The starting design was a 65-residue helical minibinder, modelled against a DUF305 domain-containing protein from Betaproteobacteria.

Target sequence: MAQDKPMAAPNMPNHSVIQSQPGEVALRSSPDAAKAPYDLQFLDIMSVHHKSAVHMAQLVGQRSAHEELKEAAKKMIEDQQGEIKQLQEWRQQWYPGKPDAVNMKMAGMMASMKGMSMDMMAAKSGAAFDSMFLDMMSKHHEGAVKMAQAALGKAEHPEIKDLTKKIIDSQKAEIAQMATWEKEWKLAGK

Starting binder sequence: MSKKFLEGVKDFLKEVIPEEVVDEAKKKFKDRFDKLPYLTEGELYDLMYDAQKFGEEYEKEKAKR

The two are predicted to dock like this:
């Protein structure tokens, strides 16, 4: 019947309230995170990574000049929220009661954050927003591909290996699509 | 940019730069370190990435010896 899993949506932070700035969470590893099992580190860092992607994609609907990007952002939100749920379910199943093991030093994580500024992106609209979003989200995806590639060689759970293959395939396809839009729309803006 | 965010940046930089090459890192990244409280969020993430790469390259070279 009812699951004990917390629902992320009911605890959505108020936009005007700085409860735990994404930069603060994204900048600090959990205490002794690198000593935790690799798979636990992966579950926790990929959840952090995906939550930031959802936050970026949530800016698109009211800011983008292009319906194609609005639809893609809705799909990104749905897919990444589904993966966060899966990561949380595995965490609960395999590592119940274990403390947070967010390791910001994991391969790919800082690459995914290069140039990131939620505030600058949120202040833009139209072509300026689209250009900034495509650049930041592409780098963010490239970091996820690196994280997933490292996990293929290190993860013990087959479920993580299967997920990482899906992440690599889907995020590479999205990077390619975003590169196409960047060319098309920058040329149109000239 | 919050004080907590800047503290997190400083903690990360301490963690990824090996203690024995801190002076070399200070020279390499001097312009950004001197401007640290005034860097944009994106510039801070770029610095963190570059510092991590610097530390990783040092550890790779050290391990070859």
């Amino acid at each position: 019947m009812a699951q004990d899993k917390p629902m992320a949506a009911p605890n959505m932070p108020n936009h005007s309230v700085i409860q735990s700035q994404p930069g603060e969470v994204a900048l600090r590893s959990s205490p002794d995170a690198a000593k935790a099992p690799y798979d636990l580190q992966f579950l926790d860092i990929m959840s952090v990574h995906h939550k930031s992607a959802v936050h970026m994609a949530q800016l698109v609907g009211q800011r983008s000049a292009h319906e194609e990007l609005k639809e893609a952002a809705k799909k990104m939100i749905e897919d990444q929220q589904g993966e966060i749920k899966q990561l949380q379910e595995w965490r609960q199943q395999w590592y119940p009661g274990k403390p947070d093991a967010v390791n910001m030093k994991m391969a790919g994580m800082m690459a995914s954050m290069k140039g990131m500024s939620m505030d600058m992106m949120a202040a833009k609209s139209g072509a300026a927003f689209d250009s900034m979003f495509l650049d930041m989200m592409s780098k963010h995806h490239e970091g996820a591909v690196k994280m997933a590639q490292a996990a293929l060689g290190k993860a013990e759970h087959p479920e993580i290996k299967d997920l990482t293959k899906k992440i690599i395939d889907s995020q590479k396809a999205e990077i390619a699509q975003m590169a196409t839009w960047e060319k098309e729309w920058k040329l149109a803006g000239k | 940019m919050s004080k907590k965010f800047l503290e997190g940046v400083k903690d990360f930089l301490k963690e990824v730069i090996p203690e024995e090459v801190v002076d070399e890192a200070k020279k390499k990244f001097k312009d950004r370190f001197d401007k640290l409280p005034y860097l944009t969020e994106g510039e801070l993430y770029d610095l963190m990435y570059d510092a991590q790469k610097f530390g990783e390259e040092y550890e790779k070279e050290k391990a070859k010896r």

All structures and binding effects described here were computed, not measured.

The binder's first and third helices lay across a site made largely of loops. From helix 1, Phe5 rested against target Gly23 and Leu27, and Phe12 against Met104 and Met110. Binder Glu7 and Asp11 formed salt bridges with target Arg28, while Glu15 and Val16 met target Lys105. From helix 3, Tyr45, Met48 and Tyr49 covered a hydrophobic patch including target Leu27, Met110, Met113 and Met116. Binder Glu41, Gly42, Asp46 and Gln52 added hydrogen bonds, mostly to the target's backbone.

The first candidate was V9L+M48A. Binder Val9 had only grazed target Leu27, while Met48 lay against Leu27 and Met110. The predicted interface after these mutations was far more stable, and this became the working design. Leu9 now pressed against Leu27, Ala48 still touched it, and binder Tyr45 gained a hydrogen bond to the backbone of target Val25. Lengthening one side chain while shortening the other may have seated Leu27 better between the helices.

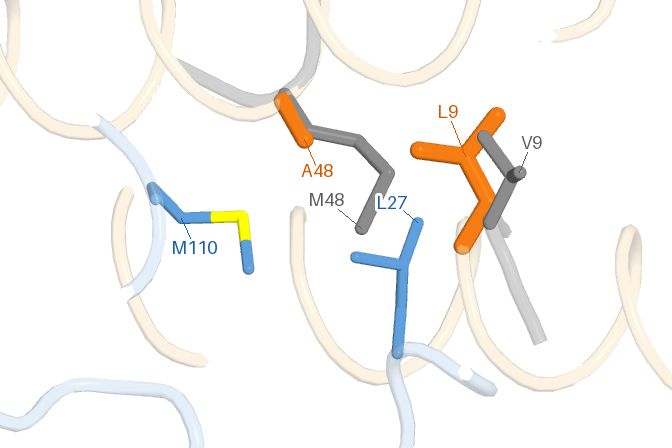
V9L and M48A beside target Leu27 and Met110, with old side chains gray, new ones orange and target residues blue. The close-ups each come from a single predicted structure, whose polar contacts are dashed; the text goes by what most predictions agree on, which may be fewer bonds.

E41Q+Q52S altered helix 3. Glu41 had touched target Ser117 and hydrogen-bonded to the Met118 backbone, close to the like-charged Asp119; Gln52 had bonded to the backbone of target Lys105. In this variant, the modelled interaction was greatly weakened. Gln41 only skimmed the target, and Ser52, probably too short, made no lasting contact. The lost hydrogen bonds apparently outweighed any relief of charge repulsion.

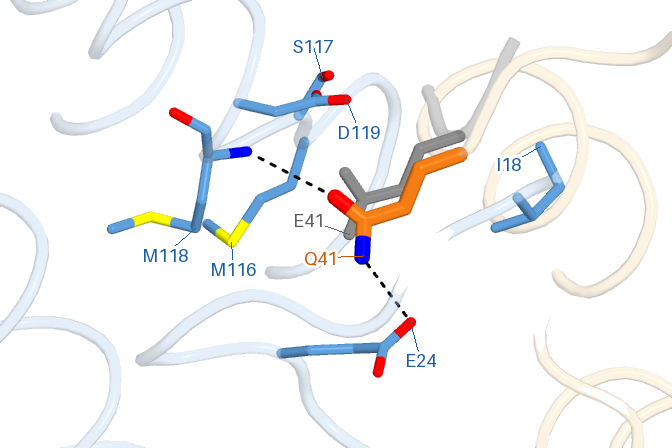
E41Q with nearby target residues, including Ser117, Met118 and Asp119.

S2P+F12Y replaced Ser2, a loop residue that brushed target Glu24, and Phe12, which sat among target Met104, Lys105 and Met110. With these mutations, binding was expected to be much poorer. Pro2 had no stable partner, Tyr12 kept the methionines but lost Lys105, and binder Ala48 traded target Leu27 for Met110. A hydroxyl may suit this greasy patch badly, though proline could also have disturbed the start of the helix.

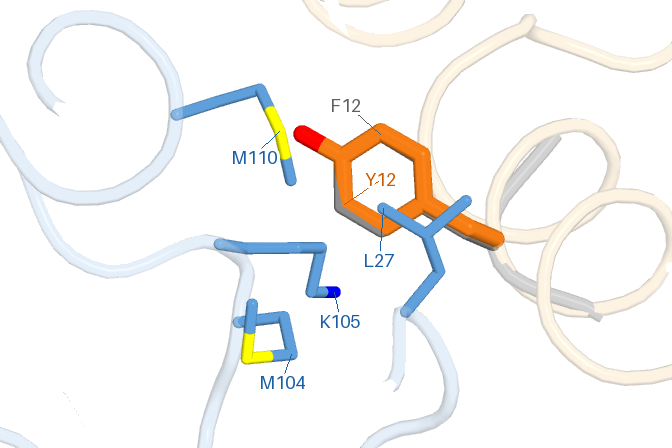
F12Y near target Met104, Lys105 and Met110, with the old binder laid onto the new pose.

E7H+L9Y changed two helix 1 residues: Glu7, salt-bridged to target Arg28, and Leu9, in contact with Leu27. The variant was predicted to bind far less strongly. It could not be placed reliably on the target, so lost charge pairing and crowding by tyrosine remained conjectures.

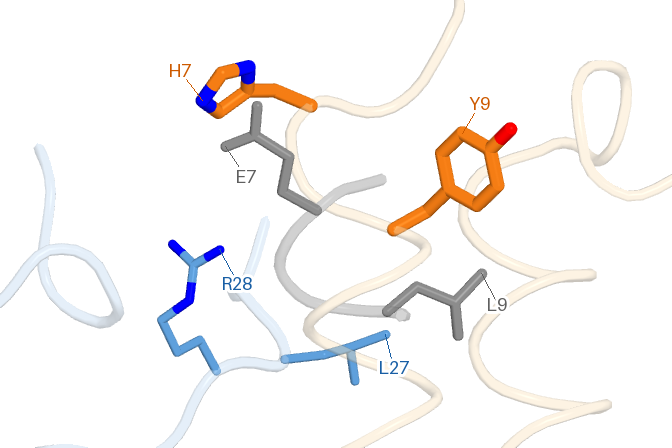
E7H and L9Y near target Leu27 and Arg28, with the variant laid onto the working design's pose.

D11F+F12W replaced Asp11, another partner of target Arg28, and enlarged Phe12 beside target Met104, Lys105 and Met110. The computed outcome was a destabilized complex. Phe11 lay against Arg28, and Trp12 kept its predecessor's neighbours. Aromatic contact was perhaps a poor substitute for the salt bridge, although tryptophan's bulk may have contributed.

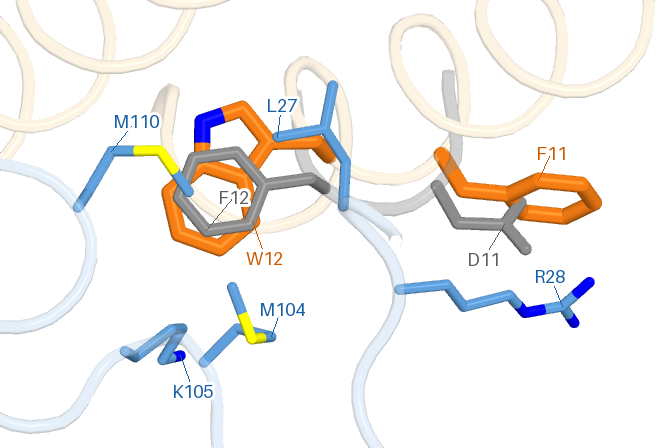
D11F and F12W with target Leu27, Arg28, Met104, Lys105 and Met110.

D11I+Y49I put isoleucine in place of the Arg28-pairing Asp11 and of Tyr49, which had covered target Met110, Ala111 and Lys114. The modelled interface was far less stable afterwards. No dependable arrangement emerged to show why, but isoleucine offers neither a charge nor a broad ring.

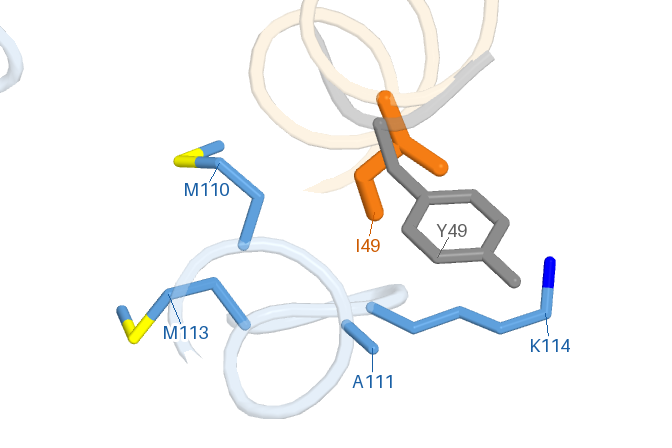
Y49I beside target Met110, Ala111, Met113 and Lys114.

D46S+A48W concerned the middle of helix 3, where Asp46 hydrogen-bonded to the backbone of target Gly115 and Ala48 touched Leu27. In this variant, the predicted interaction was sharply weakened. Its position on the target was uncertain; tryptophan may have overfilled the space beside Leu27, or serine fallen short of Gly115.

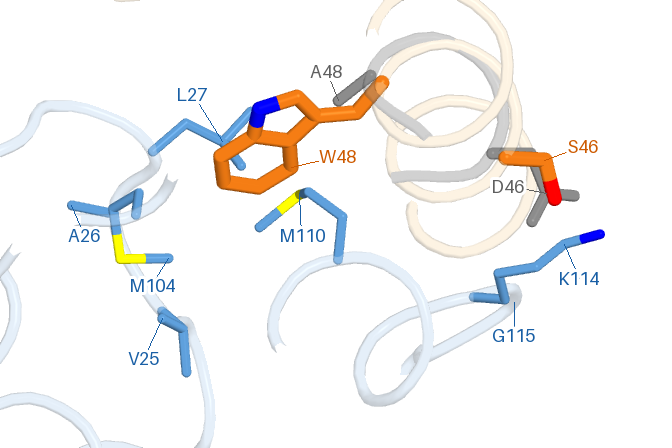
D46S and A48W near target Leu27, Met110 and Gly115, with the variant laid onto the working design's pose.

L9V+Q52A shortened Leu9, which leaned on target Leu27, and Gln52, which reached the Lys105 backbone. With both mutations, binding was expected to be much poorer. Ala52 made no steady contact. Val9 still met Leu27, but binder Phe5 and Ala48 lost it, and Phe12 exchanged target Lys105 for Leu27. A new salt bridge from binder Asp46 to target Lys114 seemingly could not offset the missing hydrogen bond and rearranged packing.

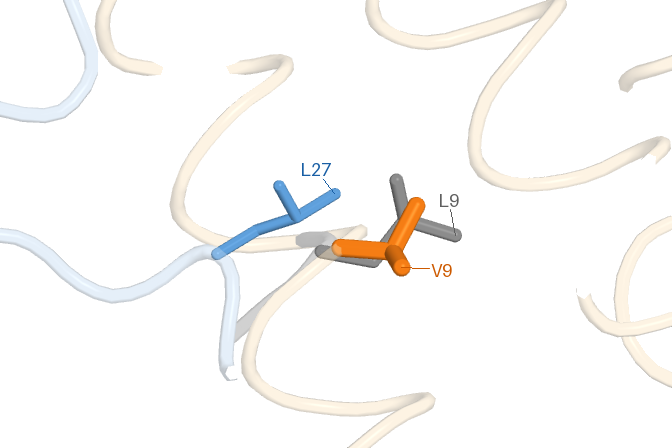
L9V beside target Leu27.

L9V+E41Q recombined earlier mutations, at the binder's contacts with target Leu27 and with Ser117 and Met118. This variant was predicted to bind less strongly. Gln41 kept both partners, while binder Phe5 and Ala48 again lost Leu27, suggesting that valine unsettled the packing. Each mutation had fared worse when paired with a replacement of Gln52, indirect evidence that its hydrogen bond mattered.

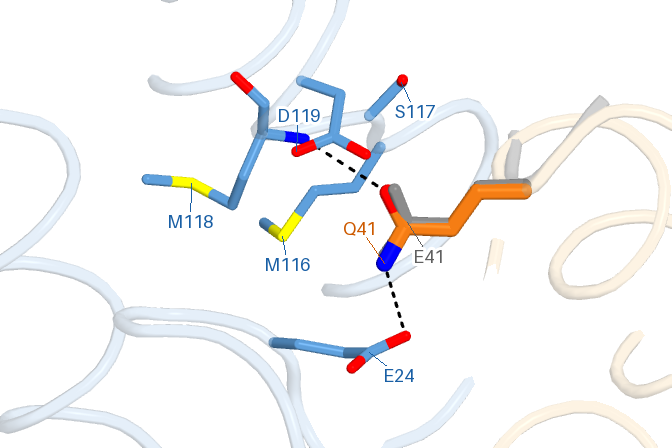
E41Q with target Glu24, Met116, Ser117, Met118 and Asp119.

F5Y+L9M changed Phe5, which in the working design touched target Glu24 and Leu27, along with Leu9, also against Leu27. The computed outcome was a strongly destabilized complex. Met9 retained Leu27, but Tyr5 left it, hydrogen-bonding to Glu24 and touching target Ala26. The new polar bond may have come at the expense of more useful hydrophobic cover.

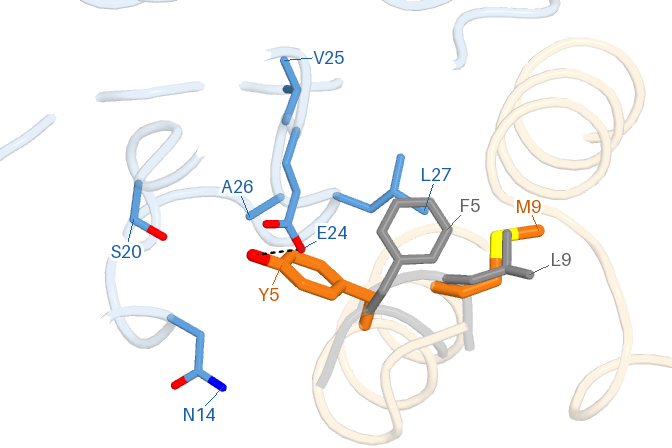
F5Y and L9M near target Glu24, Val25, Ala26 and Leu27.

D46N+Q52G replaced the side chains bonded to the target backbone at Gly115 and Lys105. The predicted interface after these mutations was far less stable, with no trustworthy placement to inspect. Glycine cannot supply glutamine's side-chain bond and tends to loosen helices, though Asn46 could have shared the blame.

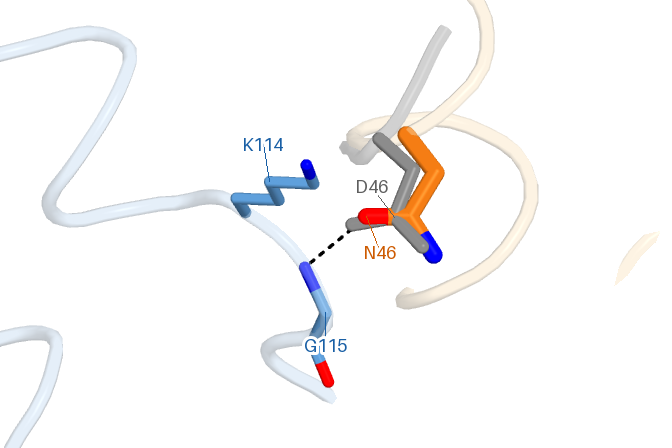
D46N beside target Lys114 and Gly115.

G8Y+L9W put aromatic rings where Gly8 had lightly touched target Leu27 and Arg28, and where Leu9 had met Leu27. In this variant, the modelled interaction was greatly weakened. The binder shifted: Tyr8 contacted target Ala26 and Arg28 and bonded to the Leu27 backbone, but Trp9 found no lasting partner. Binder Phe5 lost Leu27, and Glu15 replaced Asp11 in pairing with Arg28. The added bulk probably displaced helix 1.

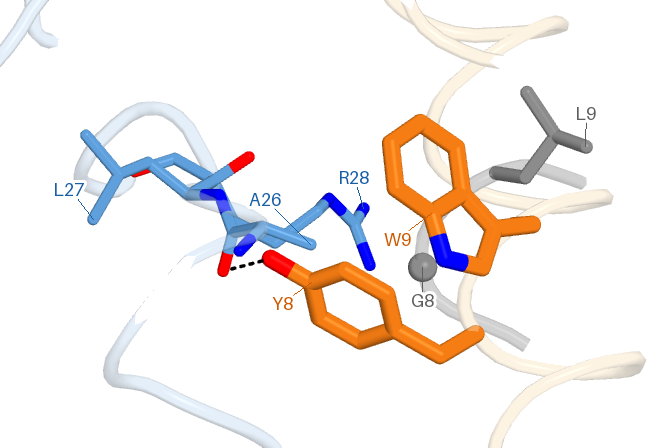
G8Y and L9W near target Ala26, Leu27 and Arg28, with the old binder laid onto the new pose.

F5L+G42N replaced Phe5, against target Glu24 and Leu27, and Gly42, whose backbone bonded to that of target Met116. With these mutations, binding was expected to be better, and the candidate became the working design. Leu5 kept both neighbours, Asn42 preserved the backbone bond while touching target Gly115, and binder Ser2 gained a hydrogen bond to Glu24. Either a closer fit by leucine or asparagine's added contact could have helped.

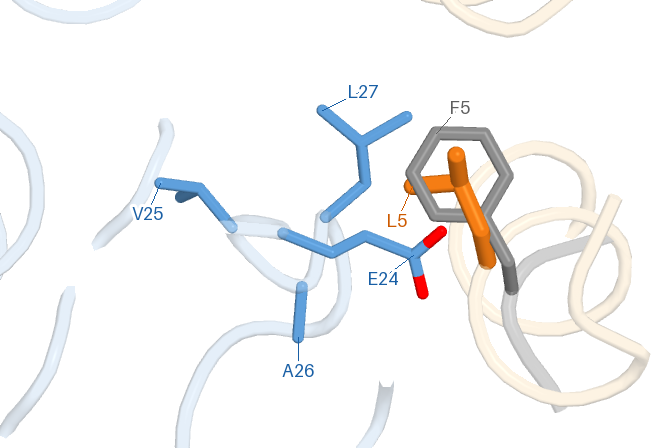
F5L beside target Glu24, Val25, Ala26 and Leu27.

D11Y+D50Y exchanged two binder aspartates for tyrosines. Asp11 had formed a salt bridge with target Arg28, while Asp50 had only grazed target Lys114. The variant was predicted to bind far less strongly. It could not be positioned with confidence, so its contacts offered no explanation. Every candidate that replaced Asp11 had fared worse, hinting that the charge pair mattered, although each also carried a second mutation.

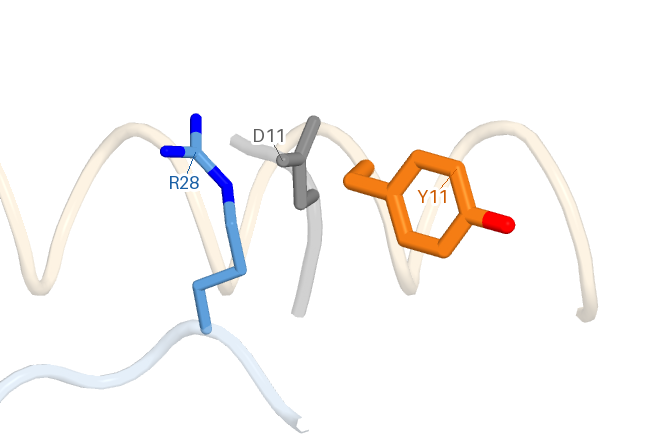
D11Y near target Arg28, with the variant laid onto the working design's pose.

K4E+N42G reversed the charge of Lys4, which had no regular target contact, and removed the Asn42 side chain next to target Gly115. The computed outcome was a complex about as stable as before, and the working design was retained. Glu4 likewise had no steady partner on the target, and Gly42 lost Gly115 but kept the Met116 bond. This suggested that Leu5 explained more of the gain from F5L+G42N, assuming K4E masked nothing.

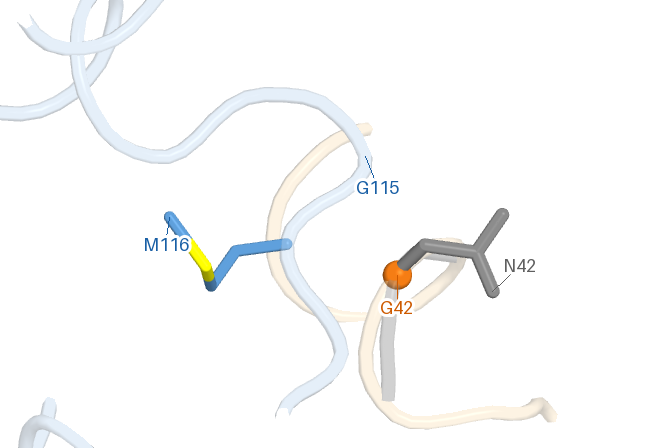
N42G near target Gly115 and Met116, with the old binder laid onto the new pose.

The best design overall carried F5L+V9L+G42N+M48A. Its interface was confidently modelled, and its predicted binding was far better than the starting design's.

Final binder sequence: MSKKLLEGLKDFLKEVIPEEVVDEAKKKFKDRFDKLPYLTENELYDLAYDAQKFGEEYEKEKAKR

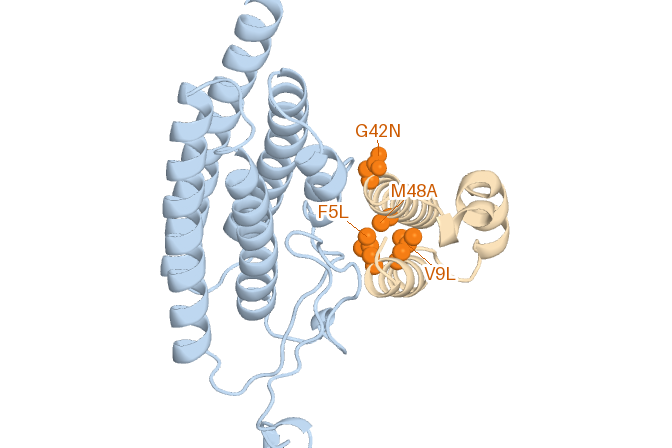
The final complex, with the target pale blue, the binder pale orange and side chains that differ from the start as orange spheres.

Against this target, the predictions favored moderately sized hydrophobic side chains around target Leu27: leucines at binder positions 5 and 9, with a small alanine at 48. They favored keeping binder Phe12 and Tyr49 on the methionine-rich patch, which the unvaried Tyr45 also covered. Around that core, the preferred designs retained acidic residues at 7 and 11 toward target Arg28, and binder Glu41, Asp46 and especially Gln52 for hydrogen bonds to the target's backbone. Position 42 bonded through its own backbone and accepted glycine or asparagine.

The predictions disfavored candidates with large rings at binder positions 8, 9 or 48, added hydroxyls at 5 or 12, hydrophobic replacements for Asp11, or a shortened residue 52. Because mutations came in pairs, these preferences for individual positions remain inferences.